Biochemist: This site on a DUF2147 domain-containing protein from Candidatus Opimibacter skivensis mixes oily side chains with acidic ones. How does a binder cover the former without stranding charges away from water?

The target is: MKTLLSTLIFFLMGLTSIYPQDYSLVGTWQGTKDGETGKFIFDKKGYAIMDQGGEKIGGKKYIAQGMTLKVIYDVNPTTDPKTIDFIIKKVDDDTEITRMVGIYKFVNEKTLILNLNTLDKVRPRKFDPHGEDQIVLSKIR

The starting nanobody is: QVQLQESGGGLVQPGGSLRLSCAASGSTISYYVFGWYRQPPGKQREWVATIGRGGRTDYADSVKGRFAISRDNAKNTVYLQMNDLKPEDTAVYYCNARWWFLESWGQGTQVTVSS

Modelled complex:
């Protein structure tokens, strides 16, 4: 009786240690960089929106440069650092127009650090608190 | 989207100065990172200067101490003050604006430095 209970407890504790400790990106994240406050919105269907001062760009359908576009986010949580890509595609034929590459980490459930290269498609290799491409985001929804 | 138009180019002697303007329309510019780029004759376009949303600046080594980028968000305008101009500064100068995946370019303004 006691031996079976002890074995079961050890097995359950082992199972819980196997699960990844990744928090969800899904939600609305707010941050301030260089005196400007903005939001990243990640939905459960894989679309990403940037909202700054009520101006939203991206998401499931966004019209820009004579095209109807969508912005998806794609993550690899198994790398170190974890990677995130923002992929801009045409809605009508799914053609990839461009992508922005980055890295991310959670400080906790409600604090996200994002480092995103918008210039030359070179993925950041490390987090740099003084870097121009890094922003700390707080989950607000 | 923001639309950009450069002005202020022209012919100037070595050691002279010019001030380029980049007038923006179609959106508020406070969210955009701006840059100046130049294309010398027969060469690829090269980066000159960047100004961030909060006014932080960065410069190519070839122009540090001679060029100054600035922005006036109230006038929707970005400037490039060019001092101590040299013949190698001869190029078409382009204004660039970026906001996340959105990127806009002006049509360019010619700067010619010749004696």
């Amino acid at each position: 009786m006691k031996t079976l209970l002890s074995t079961l407890i050890f097995f359950l504790m082992g199972l819980t240690s196997i699960y990844p400790q990744d928090y969800s990106l899904v939600g609305t994240w707010q941050g301030t960089k260089d005196g400007e406050t903005g939001k990243f919105i990640f939905d459960k269907k894989g679309y990403a929106i940037m909202d700054q001062g009520g101006e939203k760009i991206g998401g499931k359908k966004y019209i820009a440069q004579g095209m109807t576009l969508k912005v998806i986010y794609d993550v690899n949580p198994t790398t170190d650092p974890k990677t995130i890509d923002f992929i801009i595609k045409k809605v009508d034929d799914d053609t990839e127009i461009t992508r922005m590459v980055g890295i991310y980490k959670f400080v906790n459930e409600k604090t996200l650090i994002l480092n995103l290269n918008t210039l030359d498609k070179v993925r950041p290799r490390k987090f740099d608190p003084h870097g121009e491409d890094q922003i700390v985001l707080s989950k607000i929804r | 989207q923001v639309q950009l138009q450069e002005s202020g180019g022209g012919l100037v002697q070595p050691g002279g100065s010019l001030r380029l303007s980049c007038a923006a329309s179609g959106s508020t510019i406070s969210y955009y990172v701006f840059g100046w780029y130049r294309q010398p004759p027969g060469k690829q376009r090269e980066w000159v200067a960047t100004i961030g949303r909060g006014g932080r600046t960065d410069y190519a080594d070839s122009v540090k101490g001679r060029f100054a980028i600035s922005r006036d968000n109230a006038k929707n305008t970005v400037y490039l003050q060019m001092n101590d101009l040299k013949p190698e500064d001869t190029a078409v100068y382009y204004c660039n604006a970026r906001w996340w995946f959105l990127e806009s370019w002006g049509q360019g303004t010619q700067v010619t430095v010749s004696s």

Structural biologist: That depends on which side chains it offers, and where. All structures here are computed, and each verdict on binding is a prediction from a modelled interface, not a measurement. Numbering runs sequentially along each chain rather than following an antibody scheme.

Biochemist: Take R98K with E103N, in the binder's CDR3 loop. Arg98 hydrogen-bonds to the backbone of target Thr118 and rests against Leu119, while Glu103's backbone bonds to target Gln65. Would this variant bind more weakly than the start, or more strongly?

Structural biologist: Probably neither; the predictions are roughly equal, so the start stays. In a different pose, Lys98 forms a salt bridge with target Asp34, and Asn103's backbone bonds to target Thr118. The new polar contacts may simply offset the old.

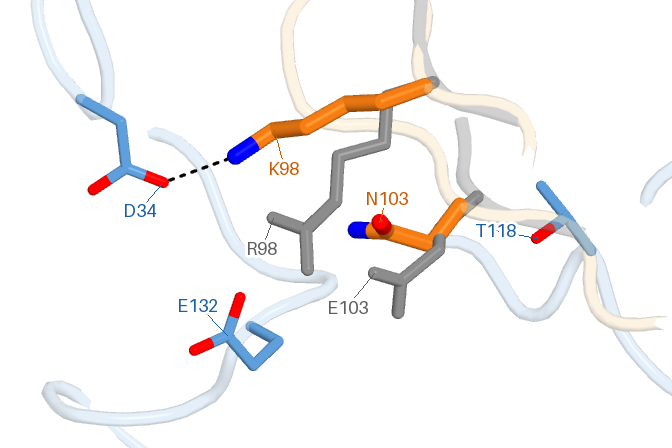
R98K and E103N near target Asp34 and Thr118, with the old binder laid onto the new pose, old side chains gray, new ones orange and target residues blue. These views use one predicted model apiece and draw its polar contacts as dashes; the text follows the consensus of the predictions, so the two can differ.

Biochemist: Binder Trp100 contacts target Phe40, Met50, Ile57, Val71, Phe86 and Met100. Binder Phe101 contacts target Ile57, Tyr62, Val71, Ile88 and Met100. Does W100F with F101L loosen the hold?

Structural biologist: Yes, the predicted hold is reduced, and no reliable pose emerges. Both mutations shrink side chains on a hydrophobic patch, but this pair cannot tell us which matters.

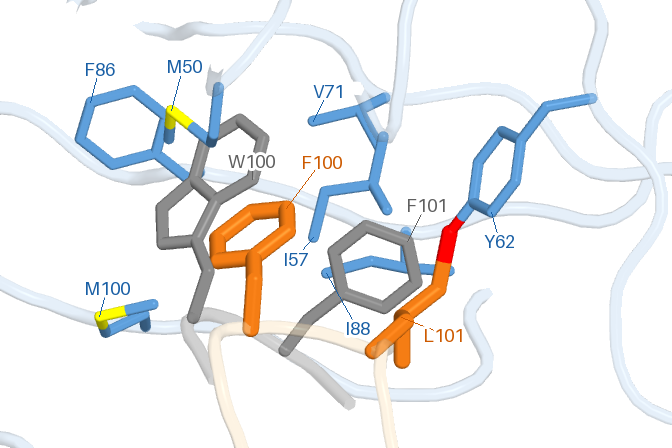
W100F and F101L with target Met50, Ile57, Tyr62 and Met100.

Biochemist: Arg53, in CDR2, lies against target Glu36. What's the verdict on R53G?

Structural biologist: Indifferent: no real change is predicted. Gly53 only grazes target Asp34, which suggests the arginine side chain contributes little in this design.

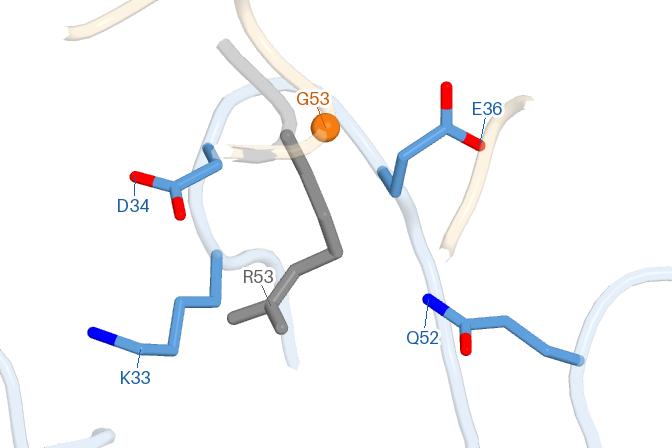
R53G with target Asp34, Glu36 and Gln52.

Biochemist: Ser30, in CDR1, just brushes target Glu36. Would S30D bind more weakly than the best design so far, or more strongly?

Structural biologist: More weakly, the prediction says. Its placement is uncertain, though repulsion between the new carboxylate and target Glu36 is a plausible cause.

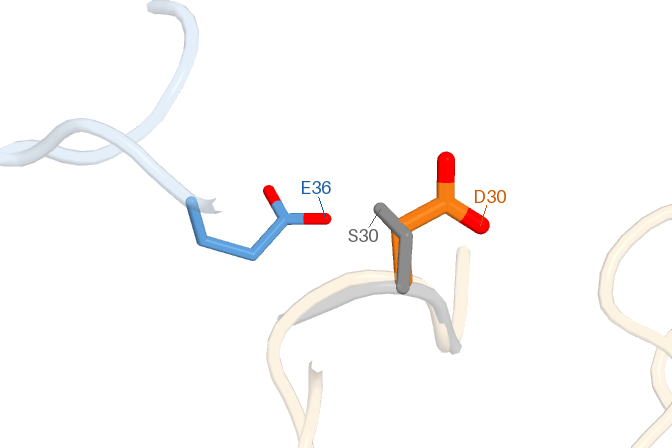
S30D beside target Glu36, with the variant laid onto the earlier pose.

Biochemist: Binder Tyr31 leans on target Gln52, and binder Phe101 sits on the hydrophobic patch. Does Y31N with F101L weaken the grip?

Structural biologist: Yes, the computed grip weakens. There is no dependable structure to inspect, and losing either aromatic ring could be responsible.

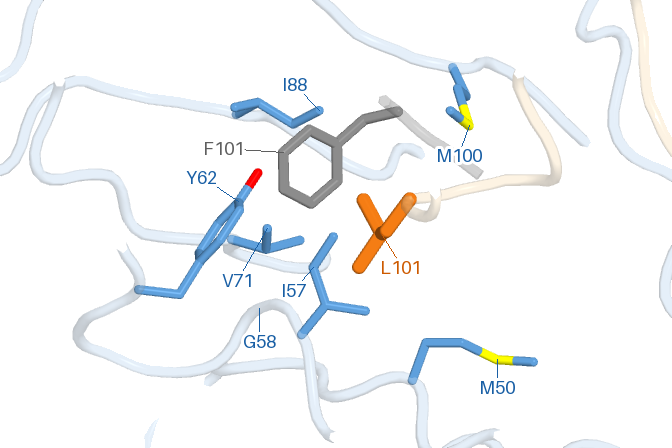
F101L with target Ile57, Tyr62, Val71 and Ile88.

Biochemist: Binder Arg56 lies against target Glu132 and forms a salt bridge with it, while binder Arg98 meets target Thr118 and Leu119. What's the verdict on R56L with R98K?

Structural biologist: No real change in expected binding. Leu56 hardly reaches target Glu132, and Lys98 only skims target Leu119. Neither arginine's contacts seem essential in the starting design.

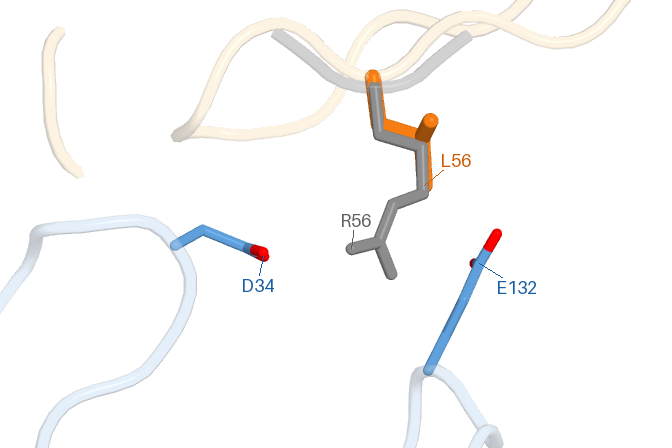
R56L with target Asp34 and Glu132.

Biochemist: Y31V with R56K changes the ring against target Gln52 and the partner of target Glu132. Weaker or stronger?

Structural biologist: Weaker is the prediction, with the pose unresolved. Since position 56 accepts leucine in the previous variant, I suspect the short, branched valine is a poor substitute for Tyr31, though the mutations aren't separated.

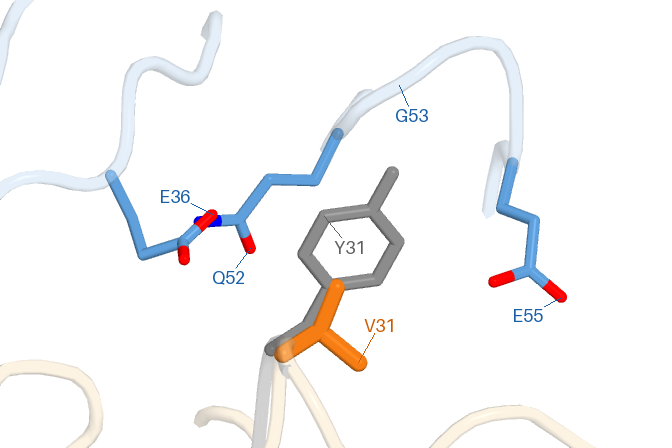
Y31V near target Glu36, Gln52 and Glu55, with the variant laid onto the earlier pose.

Biochemist: Y31H with W100Y alters that same contact with target Gln52, plus the large ring on the hydrophobic patch. Does the hold suffer?

Structural biologist: No, the modelled hold is about the same. His31 still meets target Gln52 and hydrogen-bonds to Glu36 and Glu55. Tyr100 contacts target Phe40, Met50, Met100, Leu116 and Thr118. Binder Ser30 and Tyr32 gain hydrogen bonds to target Glu36 and Glu55 respectively, while binder Arg56 stops packing against target Glu132. Keeping rings at both positions may be what makes the exchange tolerable.

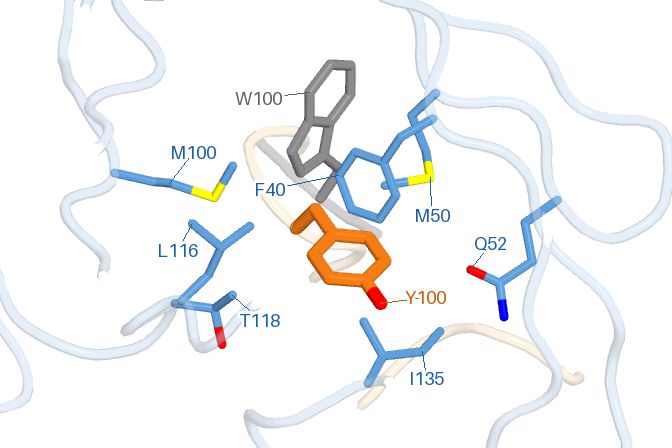
W100Y with target Phe40, Met50, Met100 and Leu116.

Biochemist: What's the verdict on R98W with W100N, replacing the arginine beside target Thr118 and the tryptophan on the patch?

Structural biologist: Unfavorable: weaker predicted binding, without a trustworthy pose. Small, polar asparagine probably suits that oily surface badly, although the bulk at binder position 98 could also interfere.

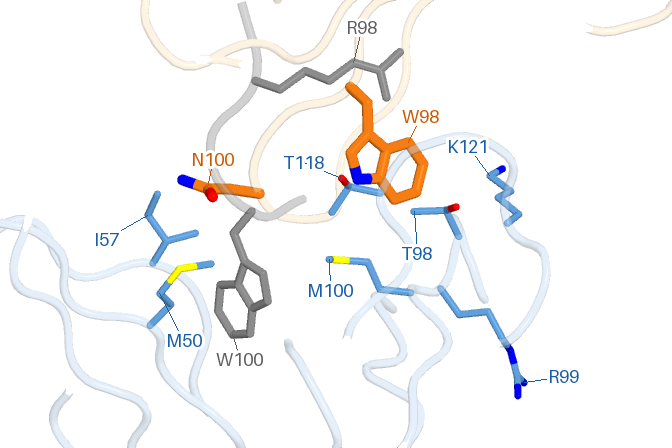
W100N and R98W with target Met50, Ile57, Met100 and Thr118.

Biochemist: And F101L alone, replacing the ring among target Ile57, Tyr62, Val71, Ile88 and Met100? Weaker or stronger?

Structural biologist: Weaker, by prediction, and its position on the target is unclear. Leucine is hydrophobic too, so the ring's size and flat shape probably matter. This mutation could suffice to explain both earlier losses that include it.

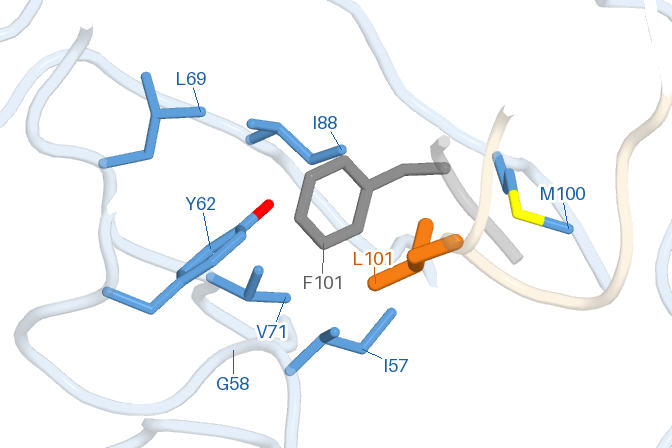
F101L with target Tyr62, Val71, Ile88 and Met100.

Biochemist: Binder Trp99 hydrogen-bonds to target Gln52 and lies against Glu55 and Ile57. Does W99R reduce the hold?

Structural biologist: No, the predicted hold becomes firmer, making this the best design so far. Arg99 forms a salt bridge with target Glu55, bonds to Gln52's side chain and backbone, and touches Met50. A flexible cation likely suits this acidic edge better than a neutral ring. The pose also shifts: binder Trp47 reaches target Leu119 and binder Arg53 bonds to target Glu132, while binder Trp100 and Phe101 leave target Ile57.

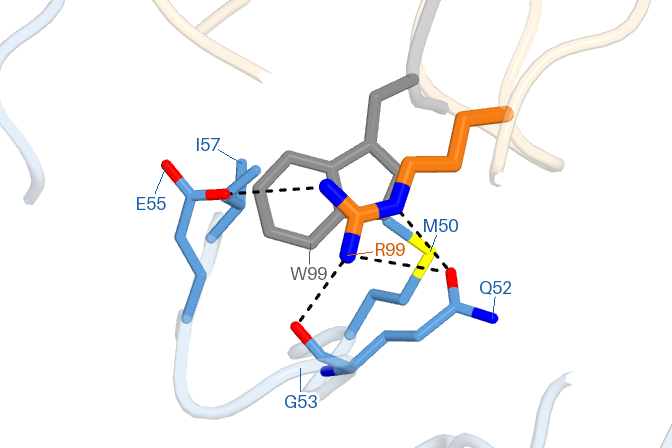
W99R with target Met50, Gln52 and Glu55.

Biochemist: With W99R carried forward, binder Arg98 rests on target Met100 and Thr118 and bonds to the backbones of Asn117 and Thr118. What's the verdict on R98K now?

Structural biologist: Strongly unfavorable: much weaker computed binding, and no settled pose. Lysine keeps the charge but lacks arginine's broad array of hydrogen-bond donors. Two earlier variants tolerate it alongside other mutations, so the shifted pose may depend more on those backbone bonds.

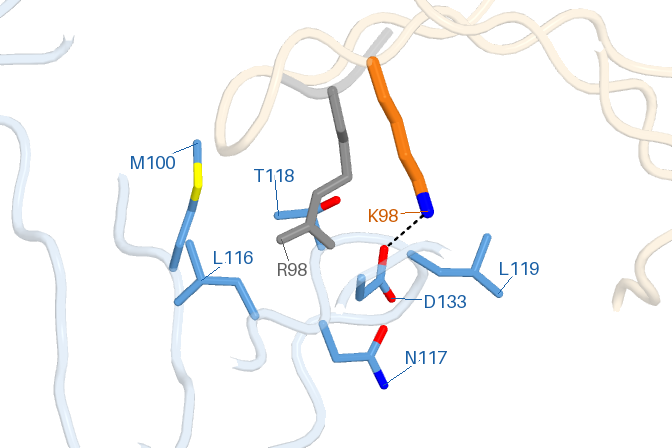
R98K with target Met100, Asn117 and Thr118.

Biochemist: Binder Tyr31 now contacts target Glu36 and Gln52, and binder Gly52 scarcely reaches target Glu132. Would Y31F with G52A bind more weakly or more strongly?

Structural biologist: Far more weakly, the prediction suggests. No reliable contacts are available to explain it. The missing hydroxyl could matter, or alanine could crowd CDR2.

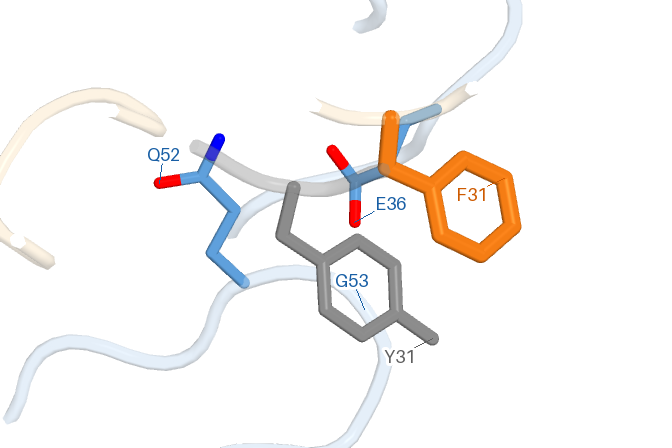
Y31F with target Glu36, Gln52 and Gly53.

Biochemist: Binder Thr28 has no consistent target contact, and Trp100 now meets target Lys33, Phe40, Met50, Asp133, Gln134 and Ile135. Does T28R with W100F loosen the hold?

Structural biologist: No, the modelled hold becomes far firmer, and both mutations are kept. The pose shifts again. Arg28 forms a salt bridge with target Glu36, and Phe100 nestles among target Met50, Ile57, Phe86, Met100 and Leu116. Binder Ser27 and Ser30 gain hydrogen bonds to target Glu55 and Glu36 respectively, though binder Trp47 leaves target Leu119. Charge pairing and oilier surroundings for the ring may both help; neither mutation can take sole credit.

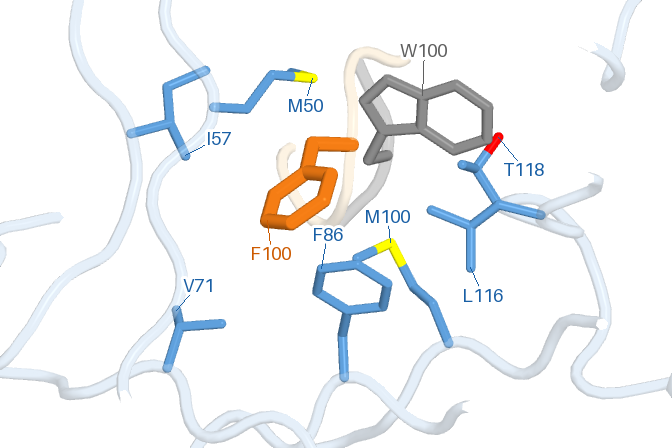
W100F with target Met50, Ile57, Phe86 and Leu116, with the old binder laid onto the new pose.

Biochemist: Phe34, in CDR1, makes no lasting contact with the target. What's the verdict on F34V?

Structural biologist: Favorable: stronger predicted binding, so it joins the best design so far. Val34 makes no steady contact either. Binder Phe101 gains target Met50, while binder Phe100 loses target Phe86 and Leu116. Those contacts don't explain the gain; an indirect adjustment of the binder's loops is possible.

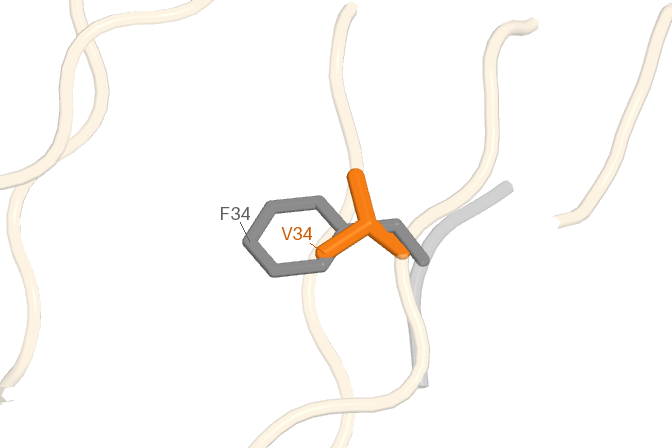
F34V, with no target residue close enough to be drawn.

Biochemist: Binder Phe100 now touches target Phe40, Met50, Gln52, Ile57 and Met100, and binder Leu102 touches target Ile57 and Tyr62. Would F100V with L102F be weaker or stronger?

Structural biologist: Much weaker, by prediction. Val100 reaches only target Phe40 and Leu116, and Phe102 meets target Ile57 and Ala64. Binder Arg53 gains salt bridges to target Glu132 and Asp133, but binder Phe101 loses target Tyr62. Valine probably underfills the patch, though the larger residue at 102 may also displace the loop.

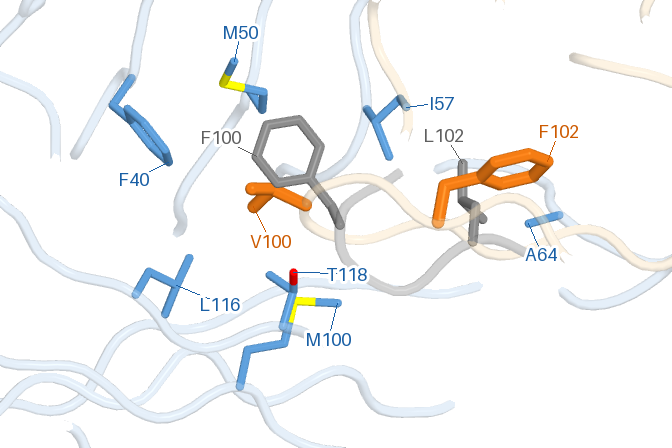
F100V and L102F with target Phe40, Ile57, Ala64 and Leu116.

Biochemist: Which design comes out best overall?

Structural biologist: The one carrying T28R, F34V, W99R and W100F. It is predicted to bind far better than the start, with a confidently modelled interface.

Its sequence is: QVQLQESGGGLVQPGGSLRLSCAASGSRISYYVVGWYRQPPGKQREWVATIGRGGRTDYADSVKGRFAISRDNAKNTVYLQMNDLKPEDTAVYYCNARRFFLESWGQGTQVTVSS

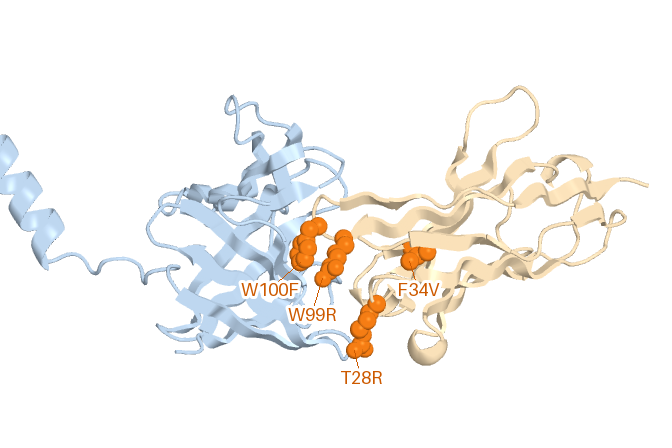
The final complex, with the target pale blue, the binder pale orange and side chains that differ from the start as orange spheres.

Biochemist: So what does this target want from a binder?

Structural biologist: The predictions favor an aromatic center with positive and polar groups around it. Binder Phe100 and Phe101 cover the patch formed by target Phe40, Met50, Ile57, Tyr62, Val71, Ile88 and Met100, with binder Leu102 alongside. The case for a ring is clearest at 101, since position 100 changes only in pairs.

At the acidic edge, binder Arg99 pairs with target Glu55 and binder Arg28 with target Glu36, supported by the binder's Ser27, Ser30 and Tyr31. Binder Arg98 bonds to the target backbone at Thr118 and Leu119. Away from direct contact, valine is favored over phenylalanine at binder position 34.

In the binder, the predictions argue against leucine at 101, aspartate at 30 and, once Arg99 is present, lysine at 98. More tentatively, they discourage small nonaromatic residues at 31 or 100. A substitution tolerated in one pose needs reconsidering when the pose moves.